A phenylalanine, one residue away from a lysine in sequence, gives this site its character: a greasy aromatic surface set among positive charges. It belongs to S-adenosylmethionine decarboxylase from an unclassified alphaproteobacterium, an enzyme of polyamine synthesis; the chain shown may be a single domain. The binder is a nanobody. No binding effect described here has been measured: structures and outcomes alike are computed.

Target sequence: MRNTLFPLDDVKKTFDYKKFEKEYFDLKSWGMQTSIDLKKCNPKITKSYNHLKQYLFDLCDIIEMTRFGEPTIITFGEADNVLGYSMTQFIETSLISGHFADETNSAFIDIFSCKVYDPMKAAIFTKTYFESQSCAIGVTFRD

Starting nanobody: DVQLVESGGGLVQPGGSLRLSCAASESIASYVLLAWYRQGPGEQRELVAVIVGEKSTDYADSVKGRFTISRDNAKNMVYLLMSNLRPEDTAVYYCNRLNREPWGQGTQVTVSS

Residues are numbered sequentially along each chain, not by an antibody scheme. The phenylalanine is Phe125 of the target, and Ile62, Ile124, Thr128 and Tyr129 extend its surface. Lys121 and Lys127 supply positive charge, and Glu131 a negative one.

In the starting model, the binder's CDR1 places Val32 and Leu33 against Ile62 and Phe125. In CDR2, Val50 and Val52 line Thr128, with Val52 also reaching Phe125 and Tyr129; Ser56 hydrogen-bonds to Glu131, and Asp58 forms a salt bridge with Lys127. Framework Leu47 and CDR3 Leu98 meet Ile124. Arg100, also in CDR3, pairs with target Glu64 but lies near Lys121. This nanobody is the first template. Each candidate alters the current template, which changes only when a candidate ranks better.

## Leu98→Glu/Arg100→Tyr

This candidate changes two CDR3 residues, Leu98→Glu and Arg100→Tyr. It ranks worse than the template. Leu98 had rested against Lys121 and Ile124, while Arg100 had paired with Glu64. The new model is too uncertain to show what replaces those contacts. A likely cost is polarity: glutamate is a poor partner for Ile124, even with Lys121 nearby.

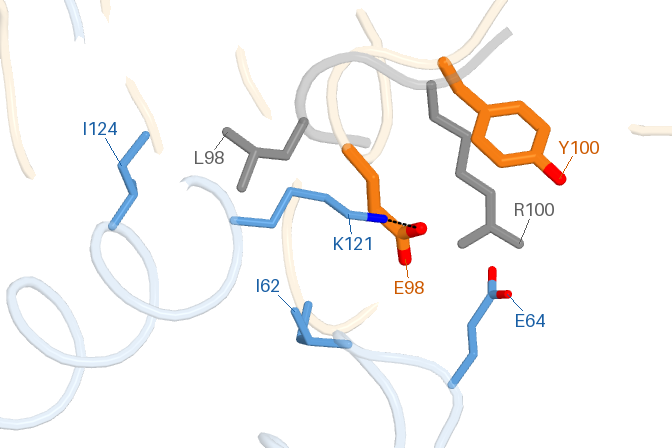
Close-up of Leu98→Glu/Arg100→Tyr with target Ile62, Glu64, Lys121 and Ile124; the old side chains are gray, the new ones orange and the target's residues blue. Here and below, any dashes link polar atoms that lie close in one sampled model; the description keeps to bonds found in a majority of the models.

## Leu33→Tyr/Ser56→Arg

Here Leu33→Tyr in CDR1 joins Ser56→Arg in CDR2. The candidate scores below the template, which is kept. Leu33 had filled space beside Ile62 and Phe125, and Ser56 had touched Thr128 and hydrogen-bonded to Glu131. No reliable placement emerges for either new side chain. Both are much larger than the originals, so crowding is a reasonable inference, though the pair cannot be separated.

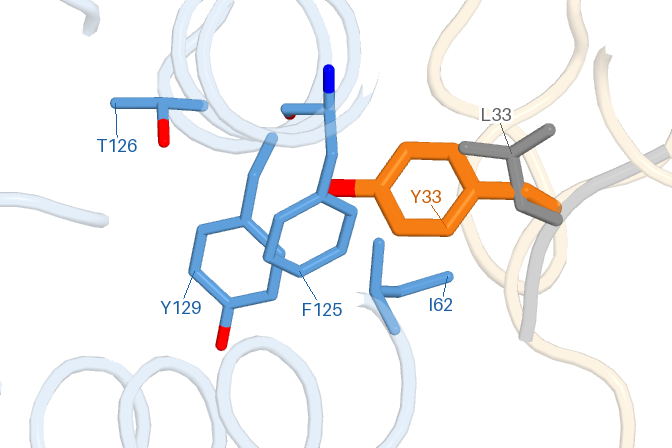
Close-up of Leu33→Tyr, laid onto the earlier design's pose, with target Ile62, Phe125, Thr126 and Tyr129.

## Val50→Asp/Ser56→Ala

Two CDR2 replacements come next, Val50→Asp and Ser56→Ala. Together they rank worse than the template. Val50 had leaned on Thr128, close to Ser56 and its hydrogen bond to Glu131. The candidate's own contacts cannot be read with confidence. Alanine has no hydroxyl, so the loss of that side-chain hydrogen bond probably contributes; the effect of aspartate at 50 remains unresolved.

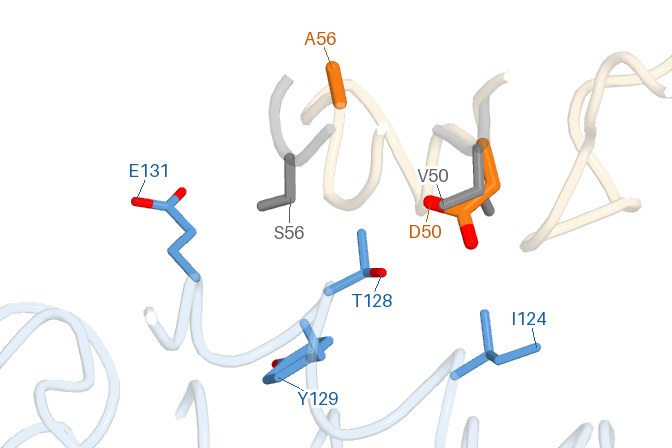
Close-up of Val50→Asp/Ser56→Ala, laid onto the earlier design's pose, with target Ile124, Thr128, Tyr129 and Glu131.

## Ser56→Thr/Asp58→Ser

Still in CDR2, this candidate combines Ser56→Thr with Asp58→Ser. Its score falls below the template's. Before the change, Ser56 bonded to Glu131, and Asp58 held Lys127 through a salt bridge while touching Thr128. The altered interface is not modelled dependably. Threonine keeps a hydroxyl, but serine at 58 has no charge to offer Lys127, which may be the heavier loss.

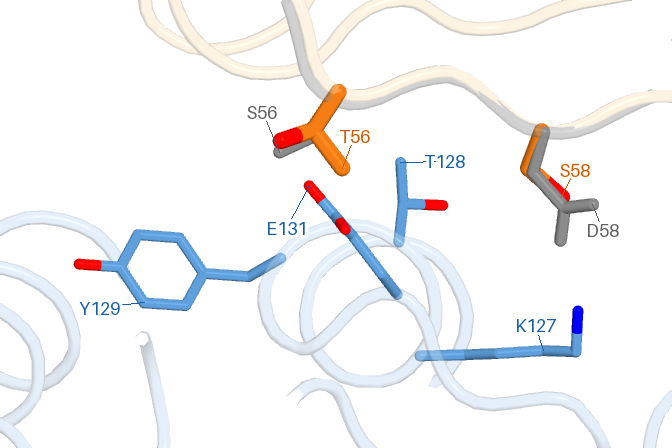
Close-up of Ser56→Thr/Asp58→Ser, laid onto the earlier design's pose, with target Lys127, Thr128, Tyr129 and Glu131.

## Val52→Leu/Asp58→Ser

Asp58→Ser returns, now beside Val52→Leu, also in CDR2. Again the candidate ranks worse, and the template stands. Val52 had nestled among Phe125, Thr128 and Tyr129; where leucine would settle is unclear from the model. The missing negative charge opposite Lys127 is once more a plausible cause, but the larger side chain at 52 could share the blame.

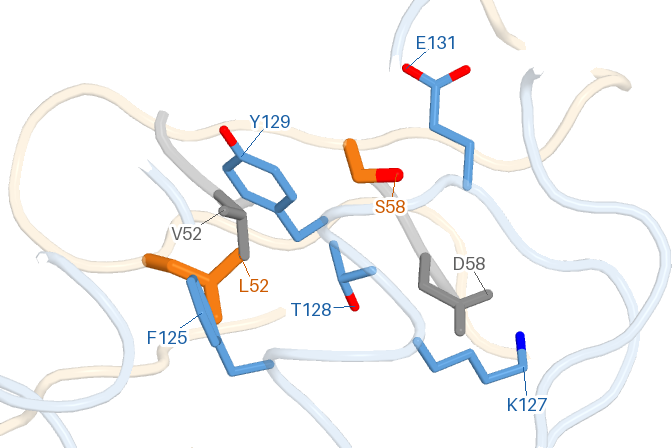
Close-up of Val52→Leu/Asp58→Ser with target Phe125, Lys127, Thr128, Tyr129 and Glu131.

## Tyr31→Arg/Arg100→Glu

The next candidate carries Tyr31→Arg in CDR1 and Arg100→Glu in CDR3. It scores above the template and replaces it, so both replacements are carried forward. Position 31 has no lasting contact with the target before or after. Arg100 gives up its salt bridge with Glu64, whereas Glu100 forms one with Lys121. The charge reversal probably helps by turning a repulsion at Lys121 into an attraction, although Arg31 is not tested alone.

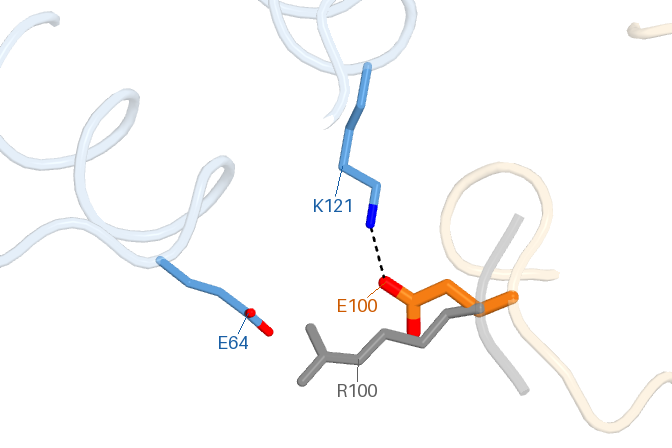
Close-up of Arg100→Glu with target Glu64 and Lys121.

## Ser56→Tyr/Leu98→Trp

Two large aromatics are introduced, Ser56→Tyr in CDR2 and Leu98→Trp in CDR3. The candidate ranks far worse than the template. Ser56 had been in contact with Glu131 and hydrogen-bonded to it, and Leu98 had covered Lys121 and Ile124. Neither aromatic receives a trustworthy position. Sheer bulk is the likeliest problem, but nothing shows which of the two does more harm.

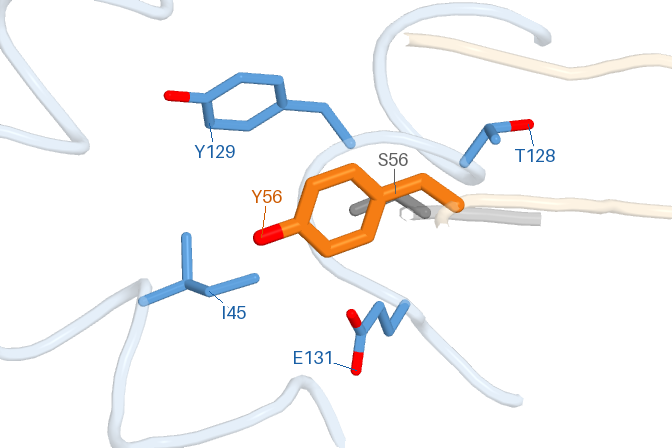
Close-up of Ser56→Tyr with target Ile45, Thr128, Tyr129 and Glu131.

## Val32→Ile/Glu54→Asn

This pair places Val32→Ile in CDR1 and Glu54→Asn in CDR2. Scoring above the template, it becomes the new one, with both replacements retained. Val32 had touched Asp58, Ile62 and Phe125 of the target; Ile32 shows no stable contact in this model. Glu54 had none either, but Asn54 now touches Tyr129 and hydrogen-bonds to its backbone. That new polar contact may explain the gain, though the two changes are never separated.

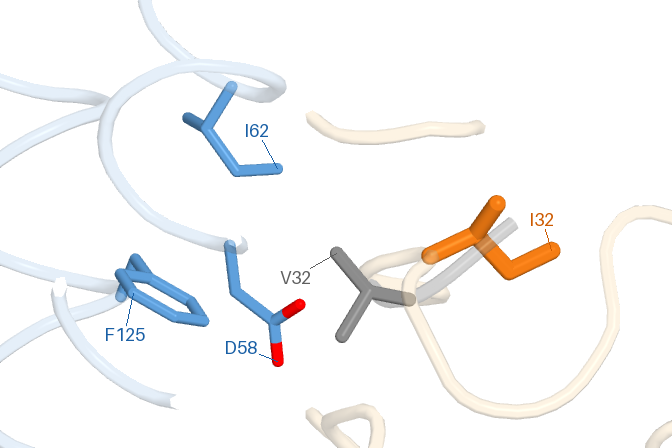
Close-up of Val32→Ile with target Asp58, Ile62 and Phe125.

## Val52→Ile/Asn54→Glu

In CDR2, Val52→Ile accompanies Asn54→Glu, which restores the starting residue at 54. The result ranks far worse than the template. Val52 had bridged Phe125, Thr128 and Tyr129, while Asn54 had bonded to the Tyr129 backbone. The new arrangement is too poorly defined to compare contact by contact. Losing asparagine's hydrogen bond is one probable cost; the contribution of isoleucine is unknown.

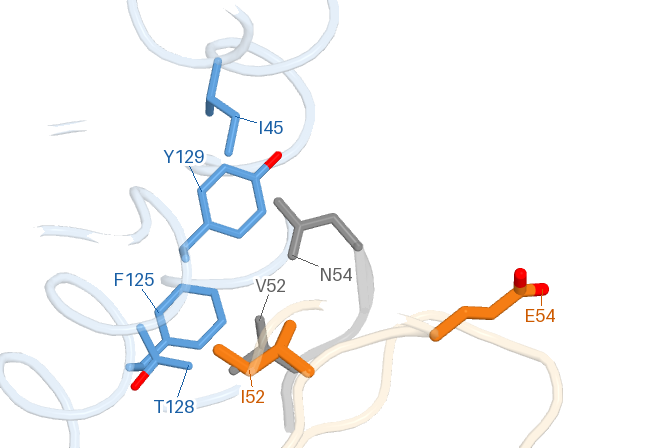
Close-up of Val52→Ile/Asn54→Glu with target Ile45, Phe125, Thr128 and Tyr129.

## Leu33→Met/Lys55→Gly

Leu33→Met in CDR1 is paired with Lys55→Gly in CDR2. The candidate scores above the template, and both replacements are kept. Met33 touches Ile62 and Phe125 just as Leu33 did, preserving the greasy contact. Position 55 lacks a durable target contact in either version. These contacts do not explain the improvement.

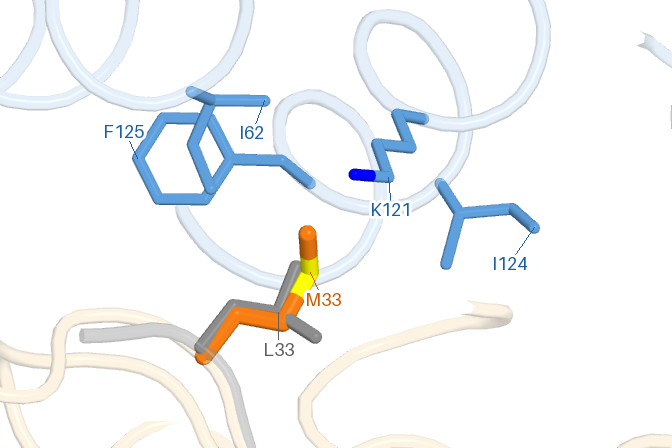
Close-up of Leu33→Met with target Ile62, Lys121, Ile124 and Phe125.

## Val50→Gln/Glu100→Trp

Val50→Gln in CDR2 is tried with Glu100→Trp in CDR3. This candidate falls far below the template. Gln50 keeps the contact with Thr128 and adds a hydrogen bond to it, but Trp100 only grazes Lys121, where Glu100 had formed a salt bridge. Nearby, Ser56 loses its bond to the Tyr129 backbone and Leu98 leaves Ile124, although the backbone of Leu98 now bonds to Lys121. Removing the negative charge opposite Lys121 is a likely part of the penalty.

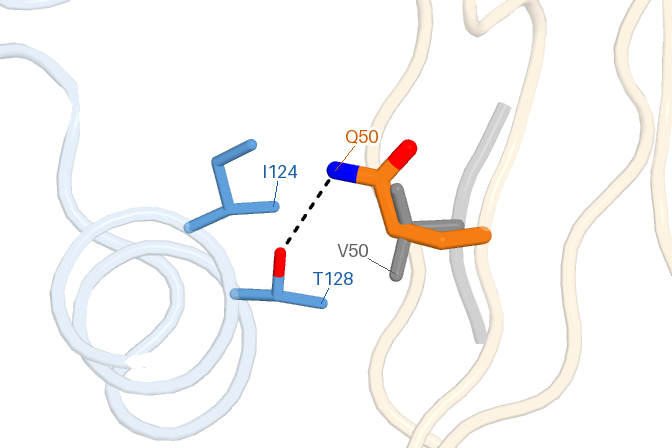
Close-up of Val50→Gln with target Ile124 and Thr128.

## Asn54→Ser/Asp58→Thr

Two CDR2 positions change here, Asn54→Ser and Asp58→Thr. The candidate ranks far worse. Ser54 makes only slight contact with Tyr129 and no longer bonds to its backbone; Ser56 loses its own contact and hydrogen bond there too. Thr58 still touches Thr128 and hydrogen-bonds to Lys127, but it cannot supply the charge of Asp58. Weaker polar anchoring at both sites plausibly underlies the drop.

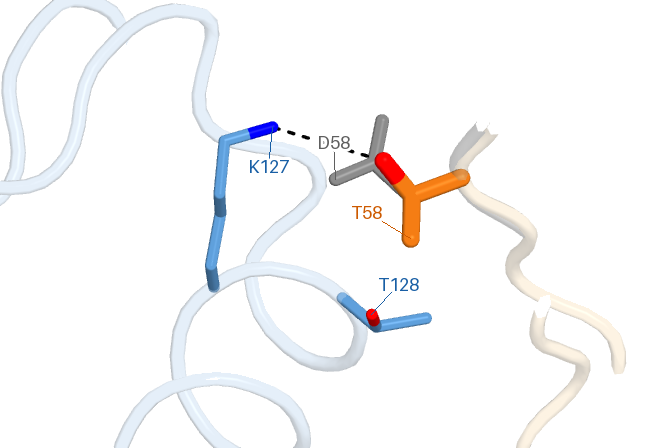
Close-up of Asp58→Thr with target Lys127 and Thr128.

## Asn54→Arg/Asp58→Glu

The same positions now receive Asn54→Arg and Asp58→Glu. Against the template, the score is far below. Glu58 preserves both the salt bridge with Lys127 and the contact with Thr128. Arg54 touches Ile45 and Tyr129 and gains a salt bridge with Glu131, yet the hydrogen bonds from Asn54 and Ser56 to the Tyr129 backbone are gone. The larger side chains may disturb this close-set region, since the added charge pairing does not compensate.

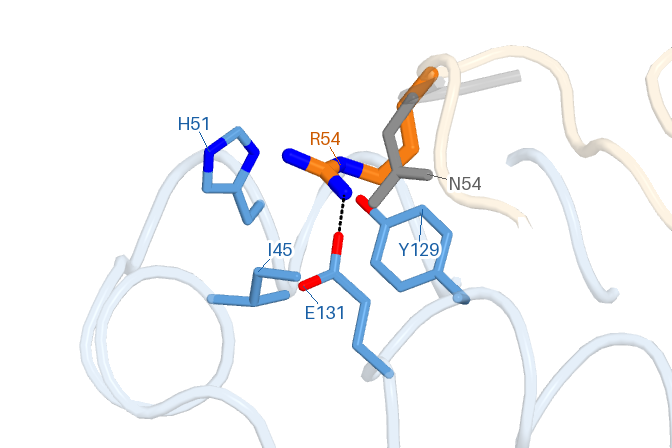
Close-up of Asn54→Arg with target Ile45, His51, Tyr129 and Glu131.

## Val50→His/Ser56→Trp

Val50→His and Ser56→Trp bring two rings into CDR2. The candidate ranks far worse, leaving the template in place. Val50 had met Thr128; Ser56 had touched Tyr129 and Glu131 and hydrogen-bonded to both, using the backbone of Tyr129. The model gives no dependable view of the replacements. Tryptophan's size in place of a small serine is a probable difficulty, with histidine's share undetermined.

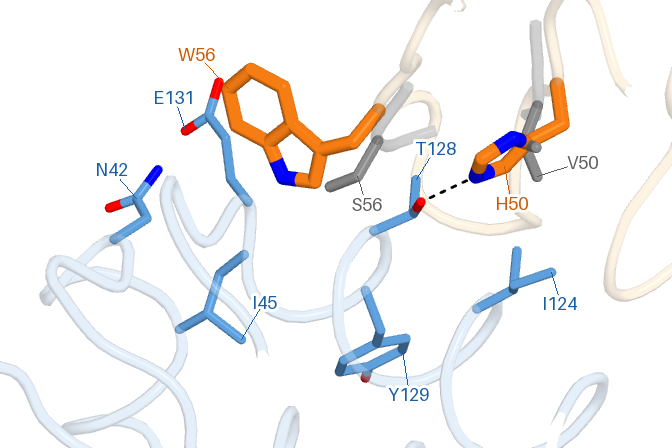
Close-up of Ser56→Trp/Val50→His with target Asn42, Ile45, Ile124, Thr128, Tyr129 and Glu131.

## Leu98→Ile/Asn99→Asp

Adjacent CDR3 residues change in this candidate, Leu98→Ile and Asn99→Asp. It ranks better than the template, and both replacements are carried forward. Ile98 retains the contacts of Leu98 with Lys121 and Ile124, while position 99 has no persistent target contact before or after. The listed contacts therefore leave the gain unexplained.

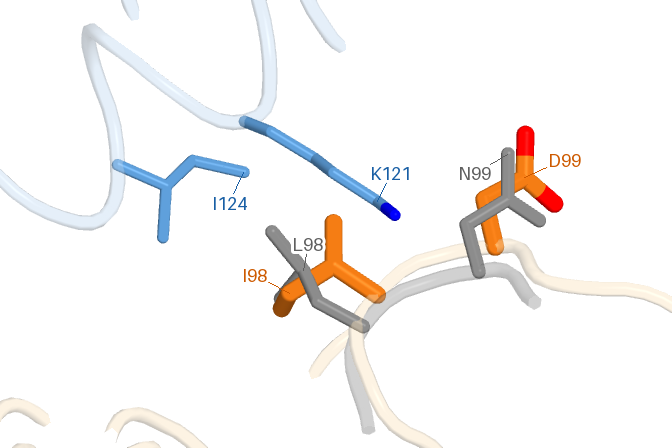
Close-up of Leu98→Ile/Asn99→Asp with target Lys121 and Ile124.

## Ile32→Val/Ser56→Arg

Ile32→Val restores the starting residue in CDR1, and Ser56→Arg revisits CDR2. The candidate scores below the template. Ile32 in the template touches Asp61 and Ile62 of the target; Val32 touches Asp58 and Ile62. Arg56 reaches Ile45 and forms a salt bridge with Glu131, but forfeits the contact and hydrogen bond that Ser56 made with Tyr129. That loss may outweigh the added charge pairing, although Val32 could also matter.

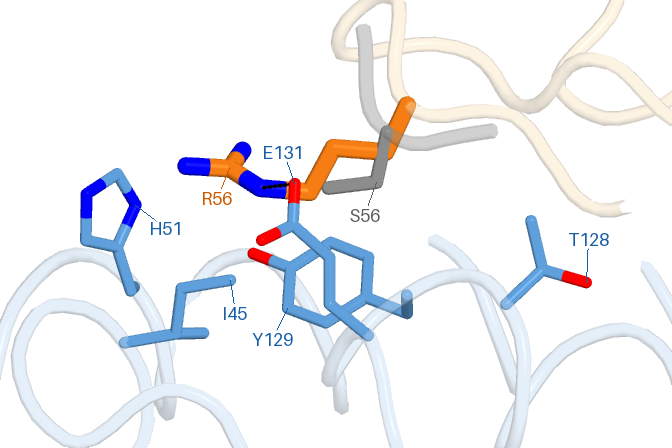
Close-up of Ser56→Arg with target Ile45, His51, Thr128, Tyr129 and Glu131.

## The final complex

The overall best is the last template, carrying Arg31, Ile32, Met33, Asn54, Gly55, Ile98, Asp99 and Glu100. It ranks far better than the starting nanobody, and its interface is modelled with confidence.

Final nanobody: DVQLVESGGGLVQPGGSLRLSCAASESIASRIMLAWYRQGPGEQRELVAVIVGNGSTDYADSVKGRFTISRDNAKNMVYLLMSNLRPEDTAVYYCNRIDEEPWGQGTQVTVSS

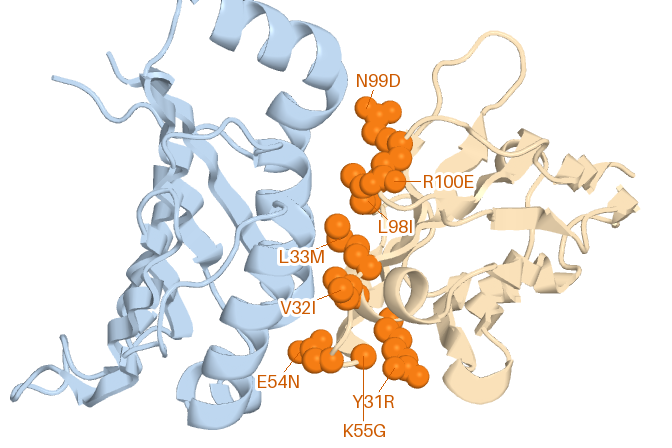
The whole final complex, with the target pale blue, the binder pale orange and the side chains that differ from the start shown as orange spheres.

## What this target wants from a binder

The predictions favor a greasy core with well-placed polar contacts around it. Near Ile62, Ile124 and Phe125, they favor isoleucine at 32, methionine at 33 and a compact aliphatic residue at 98. Valine suits 50 and 52: every replacement tried there sits in a losing pair, even Gln50 with its extra hydrogen bond. Leu47 also meets Ile124 but is untested.

Around this core, negative charge suits the lysines: Glu100 for Lys121 and Asp58 for Lys127. Asn54 and Ser56 offer small polar side chains to the Tyr129 backbone, and Ser56 also bonds to Glu131. Arginine at either position gains a salt bridge with Glu131, yet both candidates carrying it there after Asn54 is in place rank worse.

What the predictions advise against is bulk at 56, aromatic residues at 98 or 100, and loss of the negative charge at 58. Keeping that charge is not sufficient, as the Glu58 candidate shows. Because every candidate changes two positions, these remain preferences rather than isolated effects. The benefits of Arg31, Gly55 and Asp99, which lack lasting target contacts, are likewise unproven.